The starting design is an 86-residue minibinder that lays its first and fourth helices against helices of a hemerythrin domain-containing protein from Nocardia.

Target sequence: MSTDPHRARALGRELIDTHQWLRSELRRVTHSLDEYPATTPIGSLRDLRAHCLAFCQALTAHHTSEDETAFPVLAQRFPDLRPVLTELSADHHLVADILTRMTTALAEVSIENLATVRAEVAGLSAILESHFQWEERRIAAALDELPSADYTAAELFSRRH

Starting binder sequence: MDNEKLFKFLLRHLKYLLRRNPMLEEIFIEIMKELGDDIDIESLEKEKEKYFDKVDPEDREQYKIMIEIMKALIKVMKEMKKEKKQ

On binder helix 1, Phe9 and Leu10 meet the target's Ile127, with Phe9 also covering Leu94 and Asp91. Binder Arg12 forms salt bridges with Glu87 and Asp91, His13 hydrogen-bonds to Ser130, and Tyr16 rests on Trp134 and Arg137. Helix 4 follows the target from Glu120 to Glu129. All structures and outcomes here are computed predictions, untested by experiment.

The binder substitution Lys5Arg raises predicted affinity. Lysine only grazes the target's Leu94, whereas arginine lies against it, probably because its longer, flat-ended side chain covers the leucine more fully. This mutant becomes the working design.

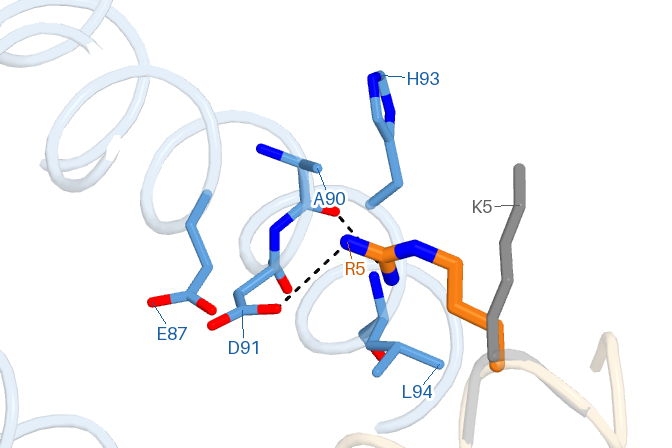
Lys5Arg near target Asp91 and Leu94, with the old side chain gray, the new one orange and target residues blue. Only one of the repeated predictions is pictured each time, with dashes for its possible hydrogen bonds; the text goes by what most predictions agree on, which may be fewer bonds.

With Phe9Trp, the modelled interface deteriorates sharply. Tryptophan keeps the phenylalanine's partners, adds target Ile98 and His131, and hydrogen-bonds to Asp91, but binder Arg5 loses Leu94. The larger ring may disturb the surrounding fit despite its extra contacts.

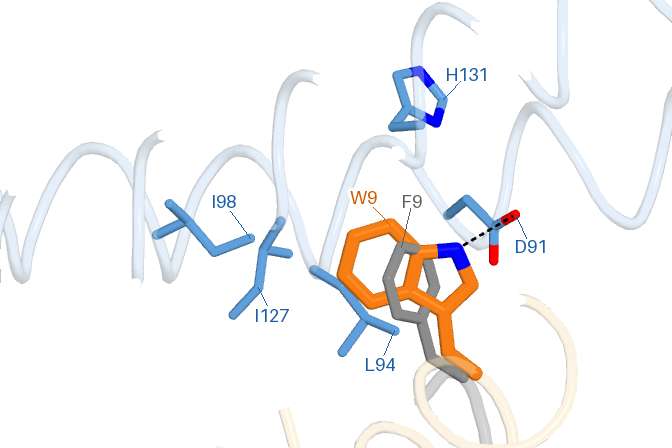
Phe9Trp among target Asp91, Leu94, Ile98, Ile127 and His131.

Tyr16Phe gives a better predicted binder and is carried forward. Without its hydroxyl, the ring still sits on target Trp134 and Arg137 and now reaches Gln133 too. A plain aromatic ring may settle more closely against the indole and the neighbouring aliphatic stems.

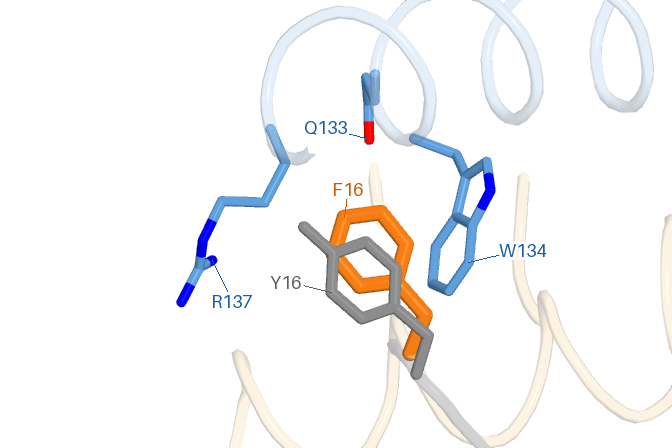
Tyr16Phe beside target Gln133, Trp134 and Arg137.

At the same position, Phe16Met makes predicted affinity fall steeply. Methionine retains target Trp134 but gives up Gln133 and Arg137, suggesting that this surface needs a broad, rigid ring as well as hydrophobicity.

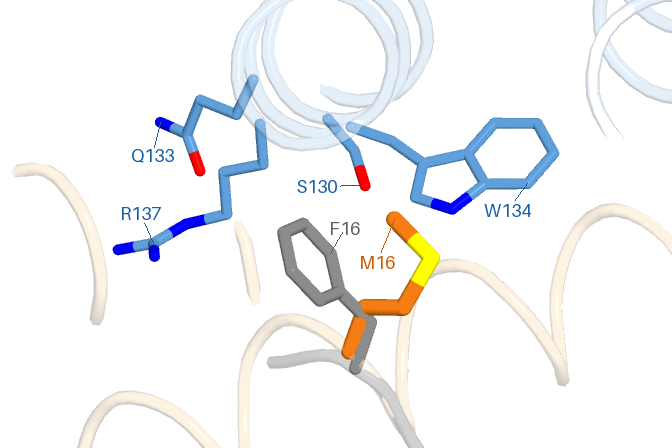
Phe16Met with target Ser130, Gln133, Trp134 and Arg137.

The mutant Arg5Ile + His13Lys is a poorer predicted binder. It docks differently: Ile5 has no lasting contact, and Lys13 trades histidine's partners, target Ser130 and Trp134, for Ile98, Ile127 and a salt bridge with Glu120. Losing the Ser130 hydrogen bonds may release the original pose, though the two substitutions cannot be judged separately.

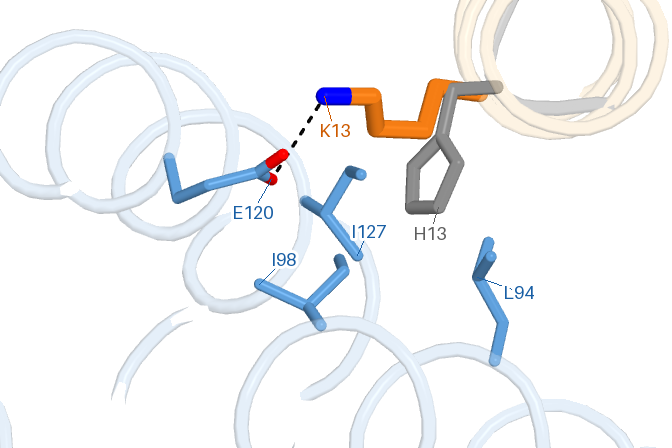
His13Lys near target Ile98, Glu120 and Ile127, with the old binder laid onto the new pose.

Asp2Asn + Arg12Tyr is predicted to be very harmful, and no reliable binding arrangement emerges. Binder Asp2, in a loop, only brushes target Leu94, while Arg12 pairs with Glu87 and Asp91 and touches Trp134. Removing that positive charge is the likelier cause, although it is not tested alone.

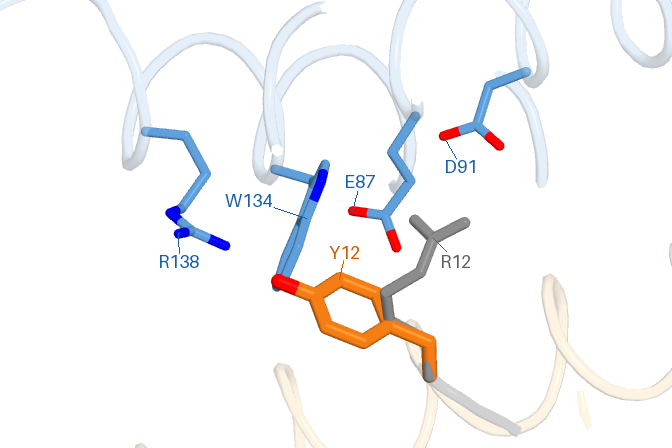
Arg12Tyr laid onto the earlier pose, near target Glu87, Asp91 and Trp134.

Predicted affinity is much lower with Leu10Ile. Either isomer touches target Ile127, but helix 1 gains contacts with Arg101 and His131 while helix 4 loses some at Gly123, Ala126 and Glu129. Branching next to the backbone may tilt the binder away from its helix 4 support.

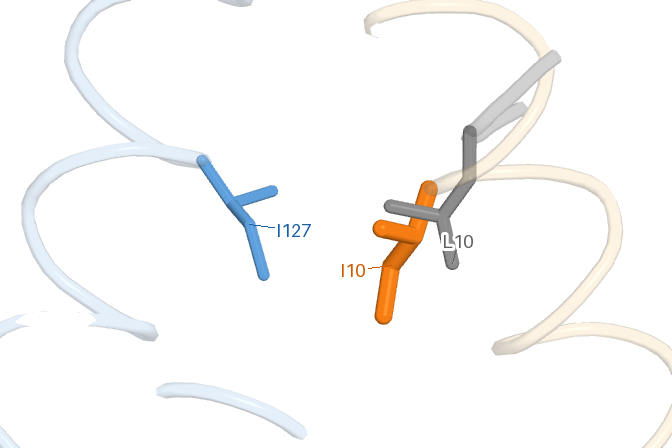
Leu10Ile against target Ile127.

On helix 4, Ala72Val makes the modelled interface deteriorate badly. Alanine scarcely reaches target Ile127; valine presses on both it and Gly123, and binder Glu68 loses Gly123. The added methyl groups plausibly act as a wedge where the helices approach closely.

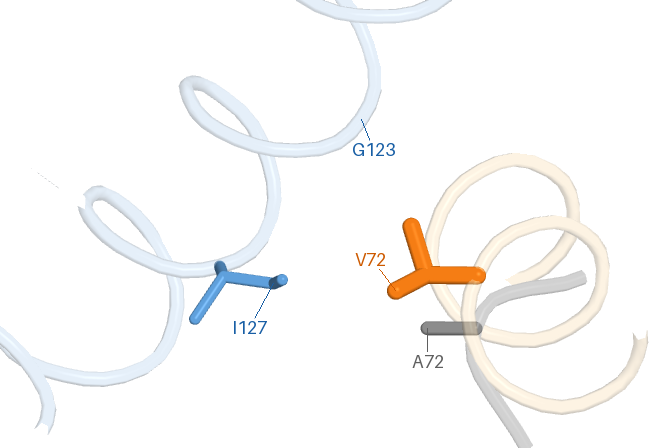
Ala72Val facing target Gly123 and Ile127.

Arg12Ile + Glu68His yields a far poorer predicted binder, which cannot be placed with confidence. Isoleucine cannot reproduce arginine's salt bridges to target Glu87 and Asp91, and histidine alters the side chain lying over Gly123 and Ala126. Suspicion again falls on the loss of Arg12, but either substitution could contribute.

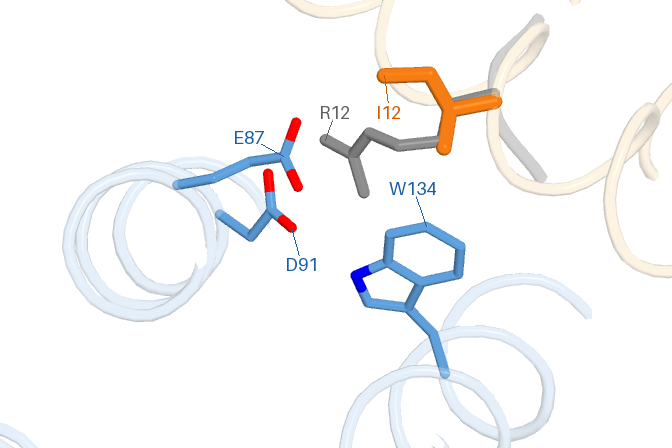
Arg12Ile superimposed on the earlier pose, beside target Glu87, Asp91 and Trp134.

Phe9Tyr lowers predicted affinity greatly. The binder adopts another pose, in which the ring leaves target Asp91, Leu94 and Ile127 to lie on Gly123 and hydrogen-bond to Glu120. Together with the tryptophan mutant, this suggests that the original site accepts little extra bulk or polarity.

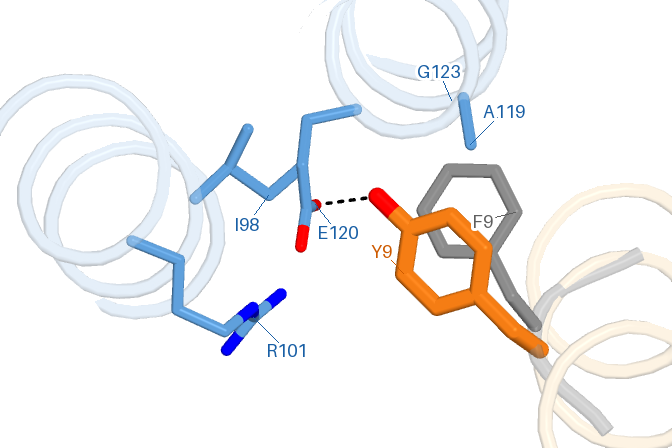
Phe9Tyr near target Glu120 and Gly123, with the old binder laid onto the new pose.

Asp37Gly is predicted to be harmless, but brings no gain and is not kept. Neither residue at this loop position makes a lasting contact with the target.

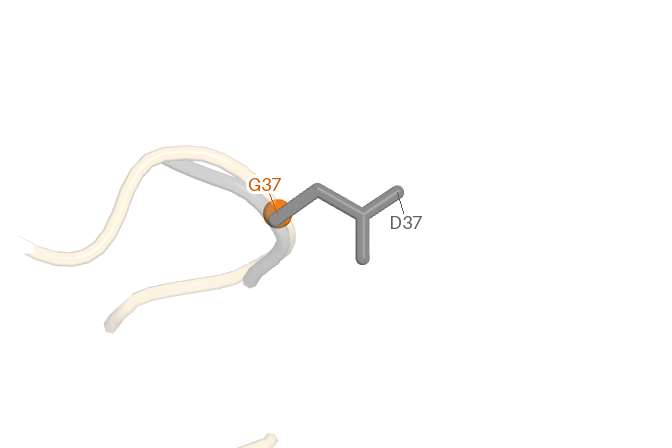
Asp37Gly, with no target residue close enough to be drawn.

For Phe16His + Ile69Pro, predicted affinity is far lower and the pose is uncertain. Histidine puts a smaller, polar ring where phenylalanine meets target Gln133, Trp134 and Arg137. Binder Ile69 hardly touches target Ser130, but proline there could distort helix 4. Either change might account for the loss.

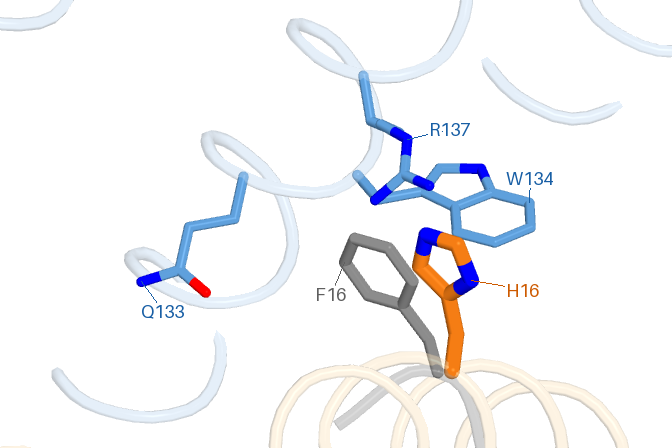
Phe16His placed on the earlier pose, near target Gln133, Trp134 and Arg137.

With Leu6Phe + Glu61Phe, the modelled interface improves, and both substitutions enter the working design. Binder Leu6 only skims target Leu94, whereas Phe6 covers Leu94 and Ile127. On helix 4, Phe61 rests against target Glu129, where Glu61 has no steady contact, although binder Ile65 loses Ala126. Fuller hydrophobic coverage and removal of a negative charge near Glu129 could both help; their shares are unknown.

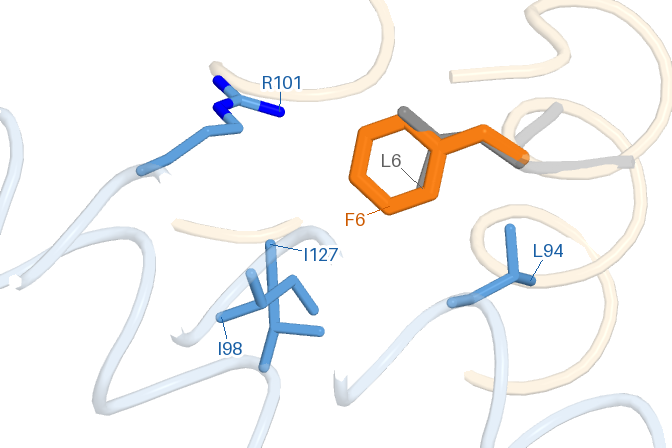
Leu6Phe among target Leu94, Ile98, Arg101 and Ile127.

Met23Ile + Glu68Gln leaves predicted affinity about the same and is not adopted. Position 23, on helix 2, has no stable target contact with either side chain, and glutamine lies over target Gly123 and Ala126 as glutamate does.

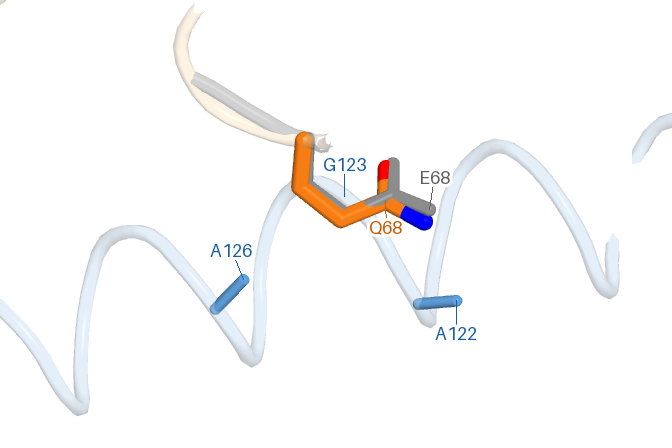
Glu68Gln in the double mutant, beside target Ala122, Gly123 and Ala126.

Glu68Gln alone is also predicted to be neutral, so the working design keeps glutamate. The contacts with target Gly123 and Ala126 persist, implying that they do not depend on a negative charge.

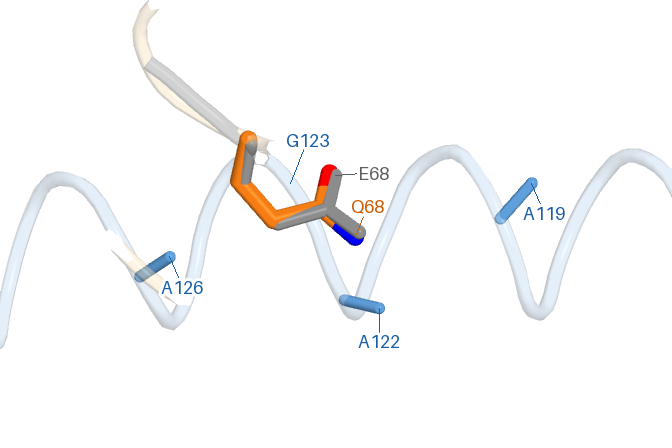
Glu68Gln with target Ala119, Ala122, Gly123 and Ala126.

Arg20Gln makes little difference to predicted affinity and is set aside. Arginine's hydrogen bond to target Gln133 gives way to glancing contacts with Gln133 and Arg137, while binder Ile65 regains Ala126. That bond appears dispensable, or its loss is offset.

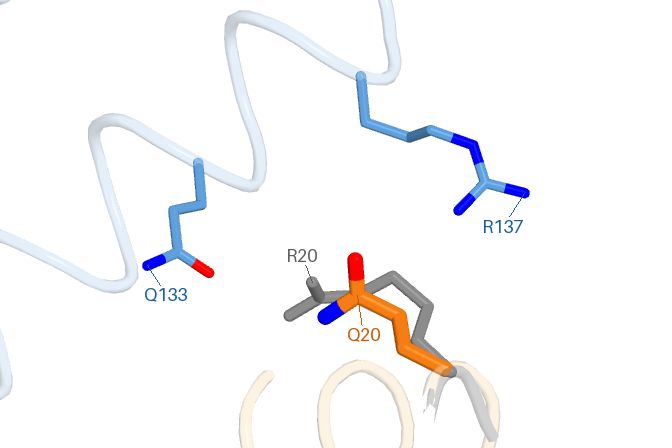
Arg20Gln near target Gln133 and Arg137.

Ala72Val, now made alongside Phe6 and Phe61, is again predicted to be very harmful. Valine once more meets target Gly123 and Ile127 as binder Glu68 loses Gly123. Binder Phe6 also shifts from Leu94 to Ile98, and His13 picks up target His131. The same outcome in two backgrounds supports the inference that space here is tight.

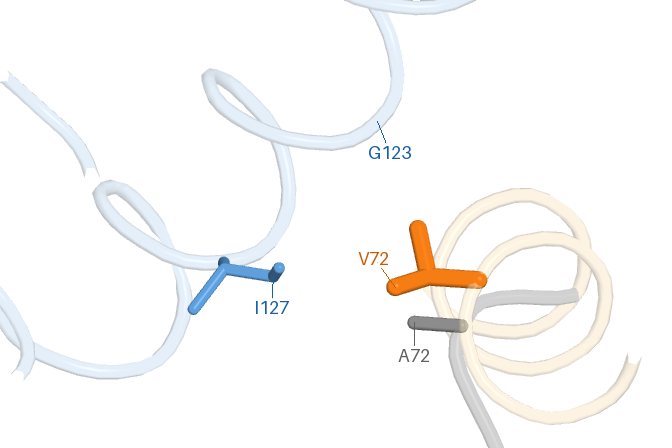
Ala72Val next to target Gly123 and Ile127.

The best design overall carries Lys5Arg + Leu6Phe + Tyr16Phe + Glu61Phe. It is a far better predicted binder than the starting design, and its interface is modelled with confidence.

Final binder sequence: MDNERFFKFLLRHLKFLLRRNPMLEEIFIEIMKELGDDIDIESLEKEKEKYFDKVDPEDRFQYKIMIEIMKALIKVMKEMKKEKKQ

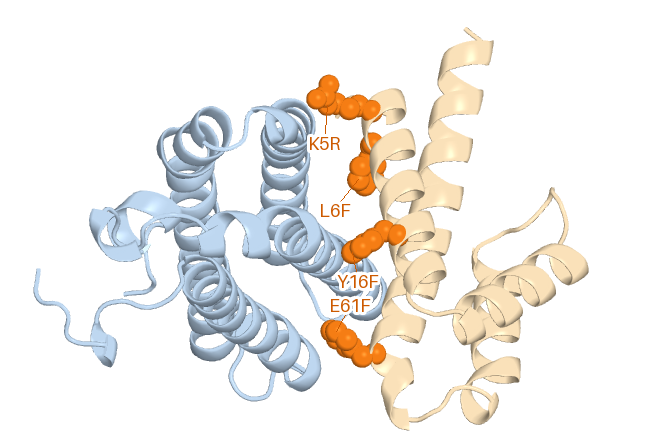
The whole final complex, with the target pale blue, the binder pale orange and the side chains that differ from the start as orange spheres.

Against this target, the predictions favor a binder helix that covers Leu94 and Ile127 with closely fitted side chains: Arg5, Phe9 and Leu10, joined by Phe6, whose benefit is seen only together with Phe61. Further along, they favor a plain aromatic ring at binder position 16 against target Gln133, Trp134 and Arg137. They also support keeping Arg12 opposite the target's Glu87 and Asp91, and His13 bonded to its Ser130, though that evidence comes from double mutants.

On binder helix 4, the favored arrangement has Phe61 and Ile65 against target Glu129 and a small alanine at position 72, while position 68 accepts glutamate or glutamine. The substitutions to avoid are larger or more polar rings at position 9, isoleucine at 10, methionine at 16 and valine at 72. Several of these add contacts yet lower predicted affinity, so a new contact seems useful only when both helices stay well seated.